# Nanobody variants against a MoaD/ThiS family protein from Bacillota

Target sequence: MAKVKFLPPLNQKTTKELFEIEADTLLELCLLLMEKFRLPNTLFFSPCGGLSKDIVILVNRRNAHTLKGLETDLNQDTEVLVMRYFVGG

Starting nanobody, the first current lead, numbered sequentially along the chain: QVQLQQSGGGLVQAGGSLRLSCAASGRTSSIKATGWFRQAPGKEREFVGGIYTVIGYTTYADSVRGRFTISRDDAKATVYLQMNSLKPEDTAVYYCATNTRYRLRSHDPDDGIWGQGTQVTVSS

Every structure and every effect on binding described here is computed; none of it has been measured in an experiment.

## CDR2 and CDR1 at the target's helices

The substitution I to V at position 55, in CDR2, is expected to neither help nor hurt binding. In the starting design, I55 rests against the target's L31, a helix residue, and F45, in a nearby loop. V55 keeps both neighbors and also reaches the target's M34. One nonpolar side chain replaces another of similar size, which probably explains the flat result. The current lead keeps I55.

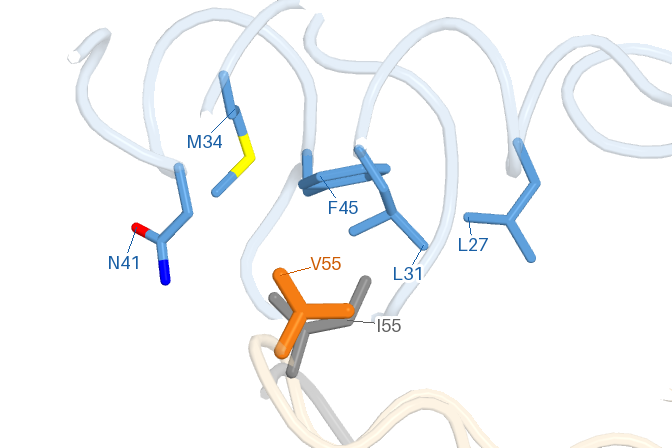
Close-up of I to V at position 55, with the old side chain in gray, the new one in orange and the target's L27, L31, M34, N41 and F45 in blue. Dashes in these pictures mark polar contacts in a single prediction; the description keeps to bonds found in a majority of the models.

K to Q at position 32 in CDR1 comes together with V to I at 54 and T to D at 59, both in CDR2. This variant is expected to hurt binding badly. In the current lead, K32 forms a salt bridge with the target's E35, V54 lies at the edge of M34, and T59 hydrogen-bonds to E71. The variant has no reliably predicted placement, so its new contacts can't be read. One likely factor is charge: Q32 gives up the positive partner for E35, while D59 brings a negative group toward the acidic E71. The three substitutions aren't separated, and the lead stays as it was.

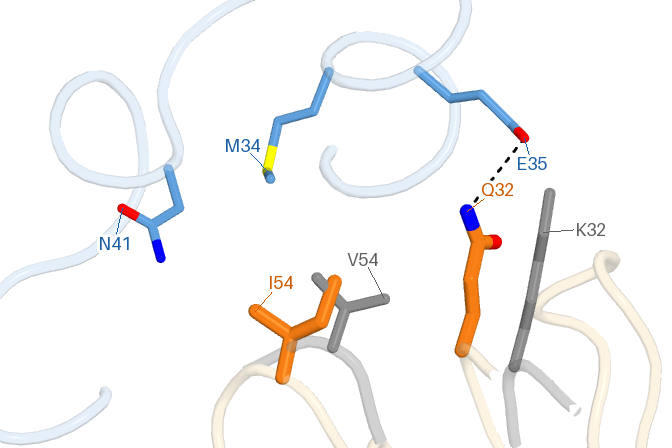
Close-up of K to Q at position 32 and V to I at position 54, with the target's M34, E35 and N41.

## CDR3 at position 102

Y to H at position 102, in CDR3, is expected to help, and H102 is carried into the current lead. Y102 sits against two leucines on the target's helix, L31 and L32; H102 keeps only L31. Meanwhile the binder's neighboring R103 gains contact with the target's E28. Since this is a single substitution, the predicted gain belongs to it. Perhaps the smaller ring leaves R103 more room to approach the acidic E28.

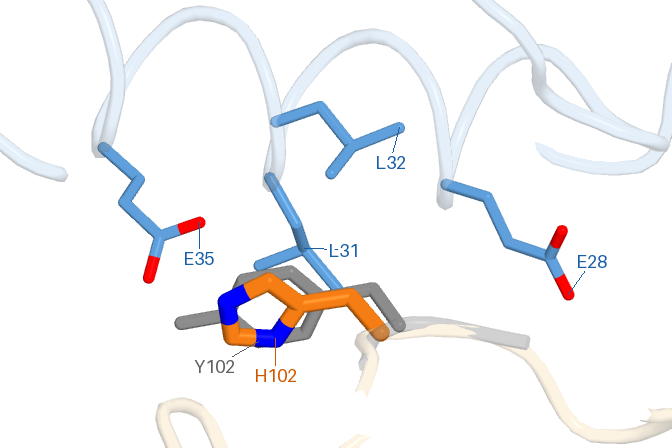
Close-up of Y to H at position 102, with the target's E28, L31, L32 and E35.

## CDR2 and CDR3 around E28

The next variant joins Y to R at position 52 in CDR2 with three CDR3 substitutions: R to L at 103, L to V at 104 and R to G at 105. Together they are expected to hurt severely. Y52 had covered the target's L27, E28 and L31 and hydrogen-bonded to E28. R103 had made salt bridges with E22, D24 and E28, the backbone of L104 had hydrogen-bonded to E28, and R105 had only grazed D24. The model finds no dependable position for the variant. Replacing R103 with an uncharged leucine may matter most beside three acids, but the set doesn't prove it. None of the four is kept.

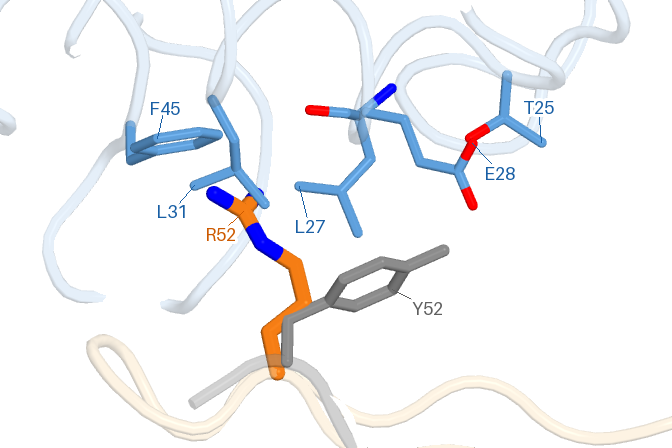
Close-up of Y to R at position 52, laid onto the earlier design's pose, with the target's T25, L27, E28, L31 and F45.

Y to I at position 52, tried alone, is expected to make little difference. I52 still covers the target's L27 and L31 but loses Y52's contact and hydrogen bond with E28. Elsewhere, the backbone hydrogen bond from L104 to E28 disappears, while R101 gains a salt bridge with E28, and H102 gains contact with E28 and a hydrogen bond to E35. The nonpolar isoleucine suits the two leucines, and the new polar contacts may offset the lost ones. Y52 remains in the current lead.

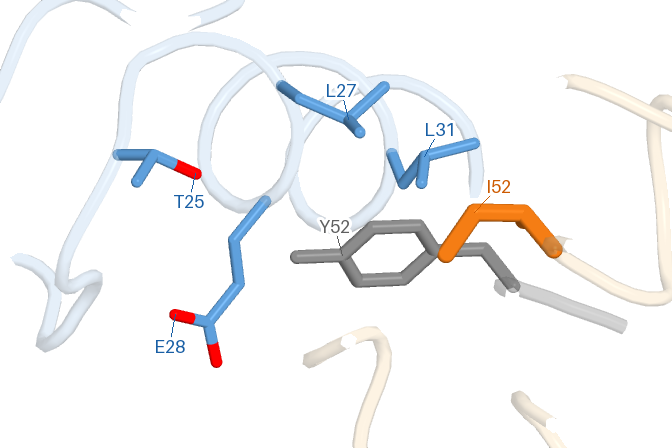
Close-up of Y to I at position 52, with the target's T25, L27, E28 and L31.

H to R at position 102, also alone, is expected to hurt a great deal. H102 rests on the target's L31, whereas R102 comes with no trustworthy pose. A long, charged side chain may be a poor match for that leucine. Still, E28 and E35 are close by, so charge alone would not have predicted so large a loss, and the contacts leave it partly unexplained. H102 stays.

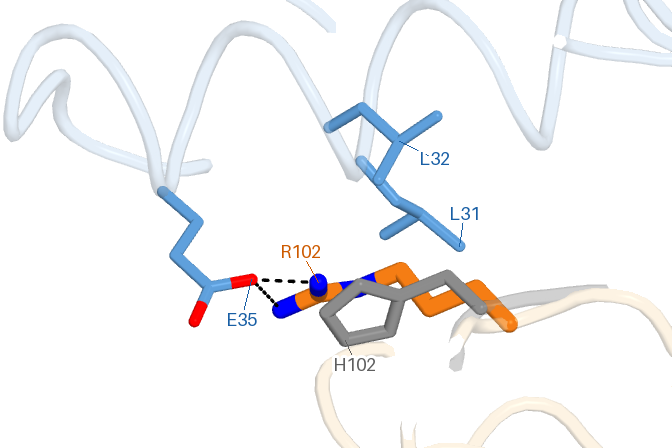
Close-up of H to R at position 102, with the target's L31, L32 and E35.

## CDR2 and CDR3 changed together

Four substitutions come next: K to R at position 32 in CDR1, and Y to G at 52, I to L at 55 and Y to D at 57 in CDR2. The variant is expected to hurt badly. In the current lead, K32 lies only at the fringe of the target's E35, Y52 covers L27, E28 and L31, and I55 meets L31 and F45. Y57 sits on L27, G49 and L70 and hydrogen-bonds to E71. How the variant would sit is left unclear by the prediction. The K to R and I to L changes are conservative, so the loss of two aromatic rings is the likelier cause, though this remains unproven. The lead is unchanged.

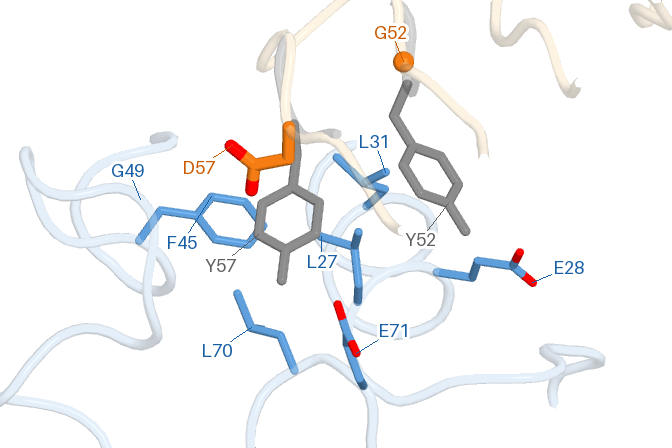
Close-up of Y to D at position 57 and Y to G at position 52, laid onto the earlier design's pose, with the target's L27, E28, L31, F45, G49, L70 and E71.

In another set, I to T at position 55 and Y to W at 57 in CDR2 join R to D at 103 and L to W at 104 in CDR3. Again, a large loss is expected. I55 and Y57 had held their places against the target's nonpolar patch, R103 its salt bridges with E22, D24 and E28, and L104 its backbone hydrogen bond to E28. No firm pose replaces them. D103 would turn a positive charge negative in front of three acids, so repulsion is a reasonable suspect among the four. All are set aside.

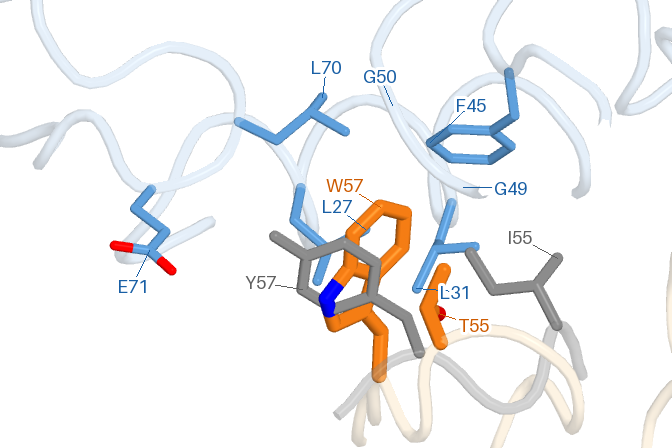
Close-up of Y to W at position 57 and I to T at position 55, with the target's L27, L31, F45, G49, G50, L70 and E71.

I to V at position 55 returns alongside H to Y at 102, L to I at 104 and H to P at 107, the last three in CDR3. This combination is expected to hurt, though less drastically. V55 keeps the target's L31 and F45, and Y102 regains L32 next to L31. Against that, I104 loses the backbone hydrogen bond to E28 and keeps only a marginal contact there, R103 loses its salt bridge with E28, and P107 drops the slight contact H107 had with D24. Weaker polar contact with E28 probably contributes, but no single substitution can be blamed. The current lead stands.

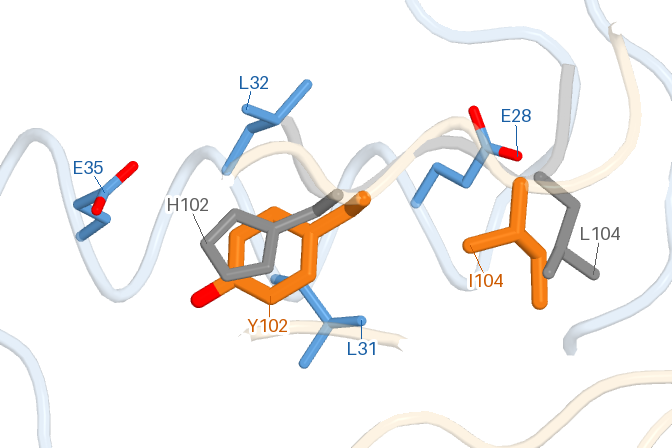
Close-up of H to Y at position 102 and L to I at position 104, with the target's E28, L31, L32 and E35.

## CDR2 at E71 and CDR3 at D24

T to V at position 59 in CDR2 is combined with S to R at 106 and G to L at 112, both in CDR3. The trio is expected to help, and all three substitutions enter the current lead. V59 still touches the target's E71 but gives up T59's hydrogen bond, and Y57 loses its own hydrogen bond to E71. R106, where S106 had no steady contact, now lies against D24 and hydrogen-bonds to it through its backbone. L112, like G112, doesn't touch the target. A positive side chain beside D24 is a plausible source of the gain, but the variant doesn't isolate it.

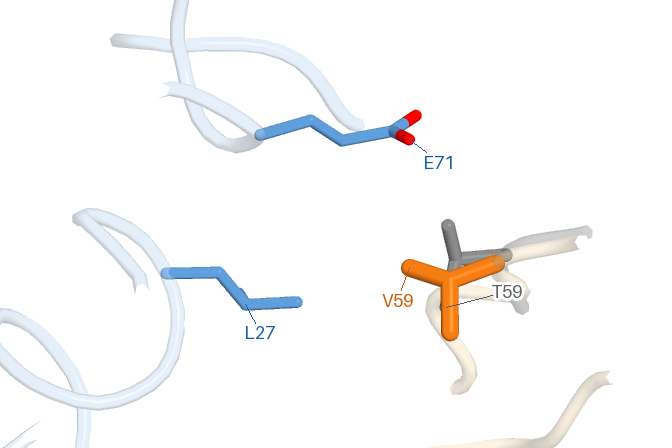
Close-up of T to V at position 59, with the target's L27 and E71.

Next, Y to L at position 57 in CDR2 is paired with R to Y at 103, L to A at 104 and R to L at 106 in CDR3. This variant is expected to hurt binding badly. Y57 had covered the target's L27, G49 and L70, R103 had bridged E22, D24 and E28, L104 had used its backbone to reach E28, and R106 had engaged D24. The variant's own contacts can't be predicted with confidence. Two arginines facing acidic residues are lost at once, which may weaken charge pairing, but the shares can't be divided. The lead keeps its residues.

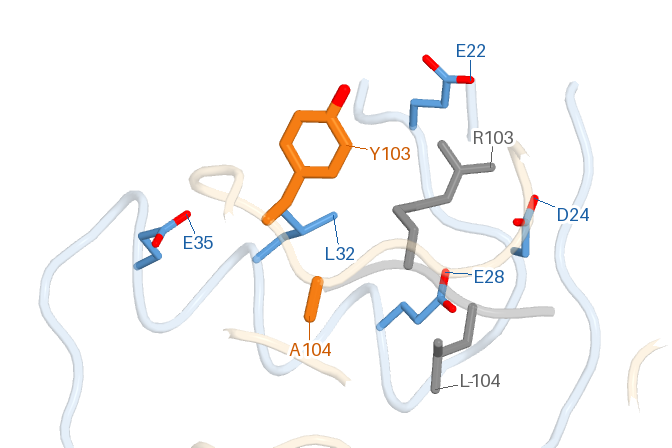
Close-up of R to Y at position 103 and L to A at position 104, laid onto the earlier design's pose, with the target's E22, D24, E28, L32 and E35.

K to H at position 32, Y to L at 57 and R to S at 101 touch all three CDRs, and together they are expected to do severe harm. K32 now makes a salt bridge with the target's E35, and Y57 sits on L27, G49 and L70; R101 has no steady contact to lose. The prediction settles on no clear arrangement for the variant. Histidine usually carries less positive charge than lysine, so H32 may pair less well with E35, although Y57's lost ring could matter as much. None of these changes is adopted.

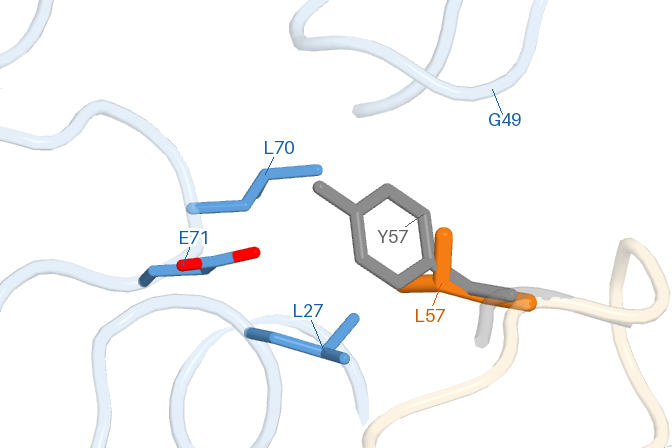
Close-up of Y to L at position 57, with the target's L27, G49, L70 and E71.

## The far part of CDR3

D to G at position 110 is expected to leave binding about where it was. Neither D110 nor G110 has a steady contact with the target, so the lack of effect is unsurprising. The current lead keeps D110.

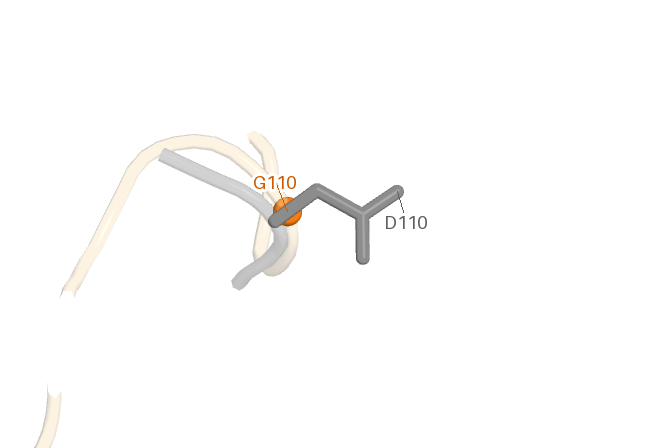
Close-up of D to G at position 110, where no target residue is close enough to be drawn.

## Tyrosines and arginines across the interface

Y to H at position 52 in CDR2, with R to D at 103 and R to H at 105 in CDR3, is expected to hurt heavily. Y52 had its contacts with the target's L27, E28 and L31, R103 its salt bridges with E22, D24 and E28, and R105 a slight touch on E28 and D73. No confident replacement contacts emerge. As before, a negative D103 would probably be repelled by the surrounding acids, but it doesn't act alone here. The lead is retained.

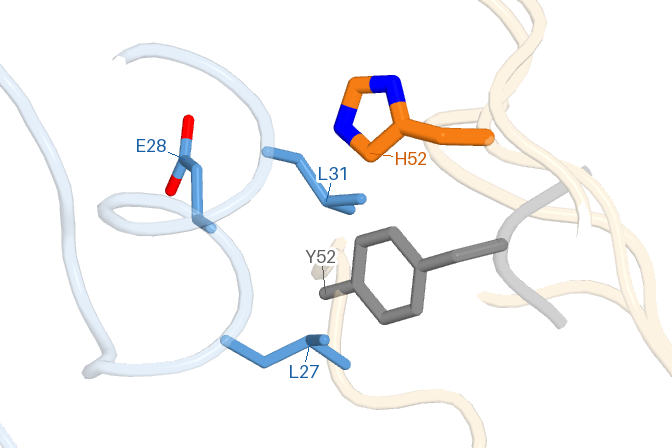
Close-up of Y to H at position 52, with the target's L27, E28 and L31.

Y to L at position 52, Y to I at 57 and H to R at 102 form a variant that is also expected to hurt badly. Before the change, Y52 and Y57 cover the target's leucines L27, L31 and L70 between them, and H102 rests on L31 and L32. Afterwards the pose is too uncertain to interpret. R102 had a similarly large predicted cost when tried alone, so it may account for much of this one; what the two CDR2 changes add is unknown. All three are dropped.

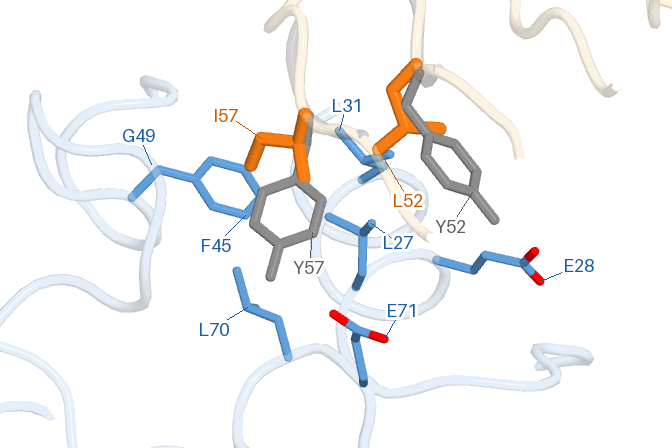
Close-up of Y to L at position 52 and Y to I at position 57, laid onto the earlier design's pose, with the target's L27, E28, L31, F45, G49, L70 and E71.

Y to W at position 52 and Y to R at 57 in CDR2 are joined by R to K at 103 and R to L at 106 in CDR3. A severe loss is expected. Y57 had lain on the target's L27, G49 and L70, where a charged arginine may fit poorly, and R106 had been beside D24, where leucine offers no charge. K103 keeps its positive charge, yet the set as a whole has no convincing pose, and the causes stay entangled. The current lead is untouched.

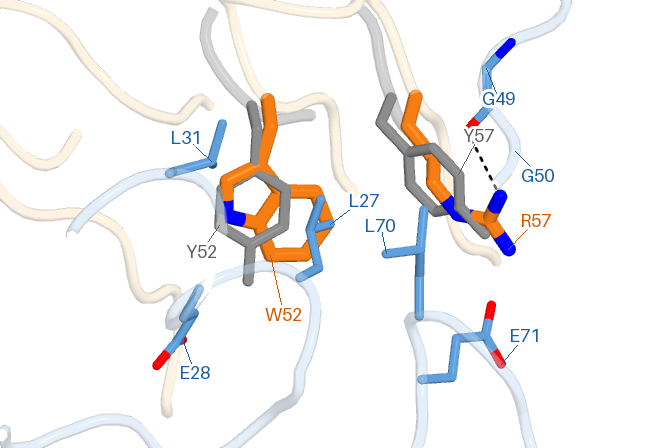
Close-up of Y to R at position 57 and Y to W at position 52, with the target's L27, E28, L31, G49, G50, L70 and E71.

## CDR3 backbone and the acidic loops

G to D at position 56 in CDR2 is grouped with N to S at 99, L to I at 104 and P to S at 109 in CDR3. The group is expected to help, and all four substitutions join the current lead. I104 preserves the backbone hydrogen bond to the target's E28, while positions 56, 99 and 109 have no steady contact before or after. The visible change is at R105, which now lies against D24 and T25 and adds a backbone hydrogen bond to E28, even as R103 loses its salt bridge with E28. The substitutions may act indirectly, by letting R105 settle nearer the acids, but the contacts don't show which one matters.

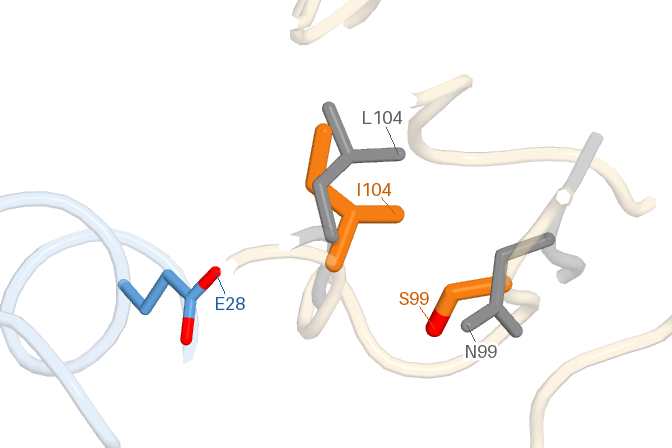
Close-up of L to I at position 104 and N to S at position 99, with the target's E28.

Y to N at position 52 in CDR2 accompanies R to Q at 103, R to I at 105 and R to M at 106 in CDR3. The variant is expected to hurt very badly. R103 had salt bridges with the target's E22 and D24, R105 had one with D73, and R106 lay against D24, while Y52 held L27, E28 and L31. The new side chains cannot be placed reliably. Removing three positive charges from an acidic surface is a probable cause, though Y52 changes too. None of the four is carried forward.

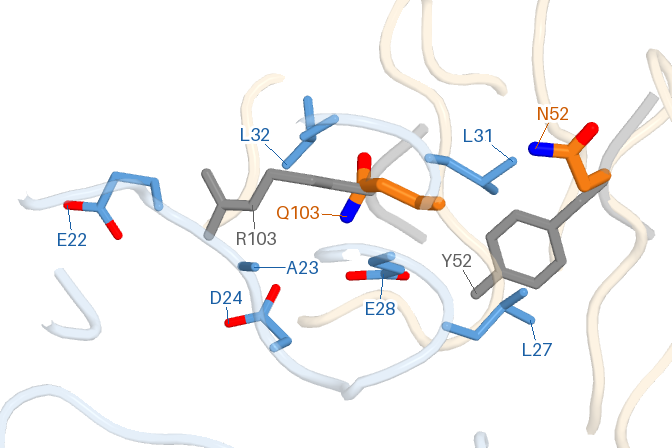
Close-up of R to Q at position 103 and Y to N at position 52, laid onto the earlier design's pose, with the target's E22, A23, D24, L27, E28, L31 and L32.

## The best design and what this target wants

The best design overall is the lead carrying Y102H, T59V, S106R, G112L, G56D, N99S, L104I and P109S, with a large predicted improvement over the start.

Final sequence: QVQLQQSGGGLVQAGGSLRLSCAASGRTSSIKATGWFRQAPGKEREFVGGIYTVIDYTVYADSVRGRFTISRDDAKATVYLQMNSLKPEDTAVYYCATSTRHRIRRHDSDDLIWGQGTQVTVSS

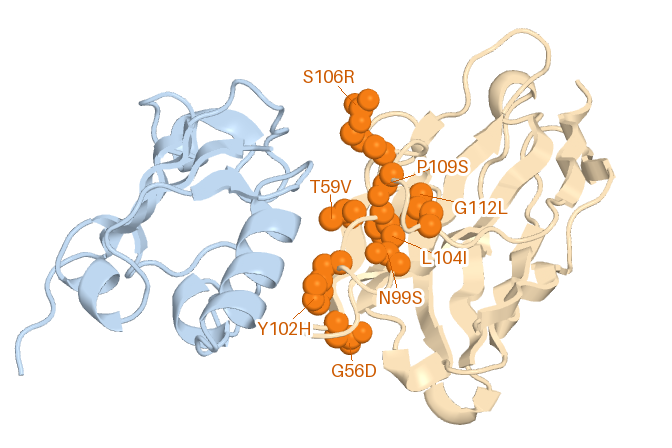
The whole final complex, with the target in pale blue, the binder in pale orange and the side chains that differ from the start as orange spheres.

The predictions favor a binder that offers two kinds of surface. CDR2 supplies nonpolar and aromatic side chains for the target's L27, L31, F45 and L70. Position 55 wants a nonpolar residue, and I or V serves equally well. Position 57 looks best left as Y, since every variant that changes it is predicted to do much worse, though always in company. Position 52 is more forgiving than it looks: I alone costs little, so Y's hydrogen bond to E28 seems replaceable. Position 59 can take V, but the accompanying changes blur its contribution.

CDR3 supplies positive charge for E22, D24, E28 and D73. Keeping R at 103, 105 and 106 is the safest reading, because every set that replaces any of them fares far worse, even the one with K at 103; no single arginine has been tested alone. Position 102 favors H over Y, and R there is best avoided. At 104, I is acceptable when the backbone hydrogen bond to E28 survives. In CDR1, K32 faces E35 and is prudent to keep, on evidence that is likewise mixed.

What to avoid, then, is negative charge near the target's acids, especially at position 103, and the loss of several CDR2 tyrosines or CDR3 arginines at once. Positions without direct contact deserve some attention too: D110 tolerates G, while the changes at 56, 99 and 109 came with a predicted gain that the contacts only partly explain.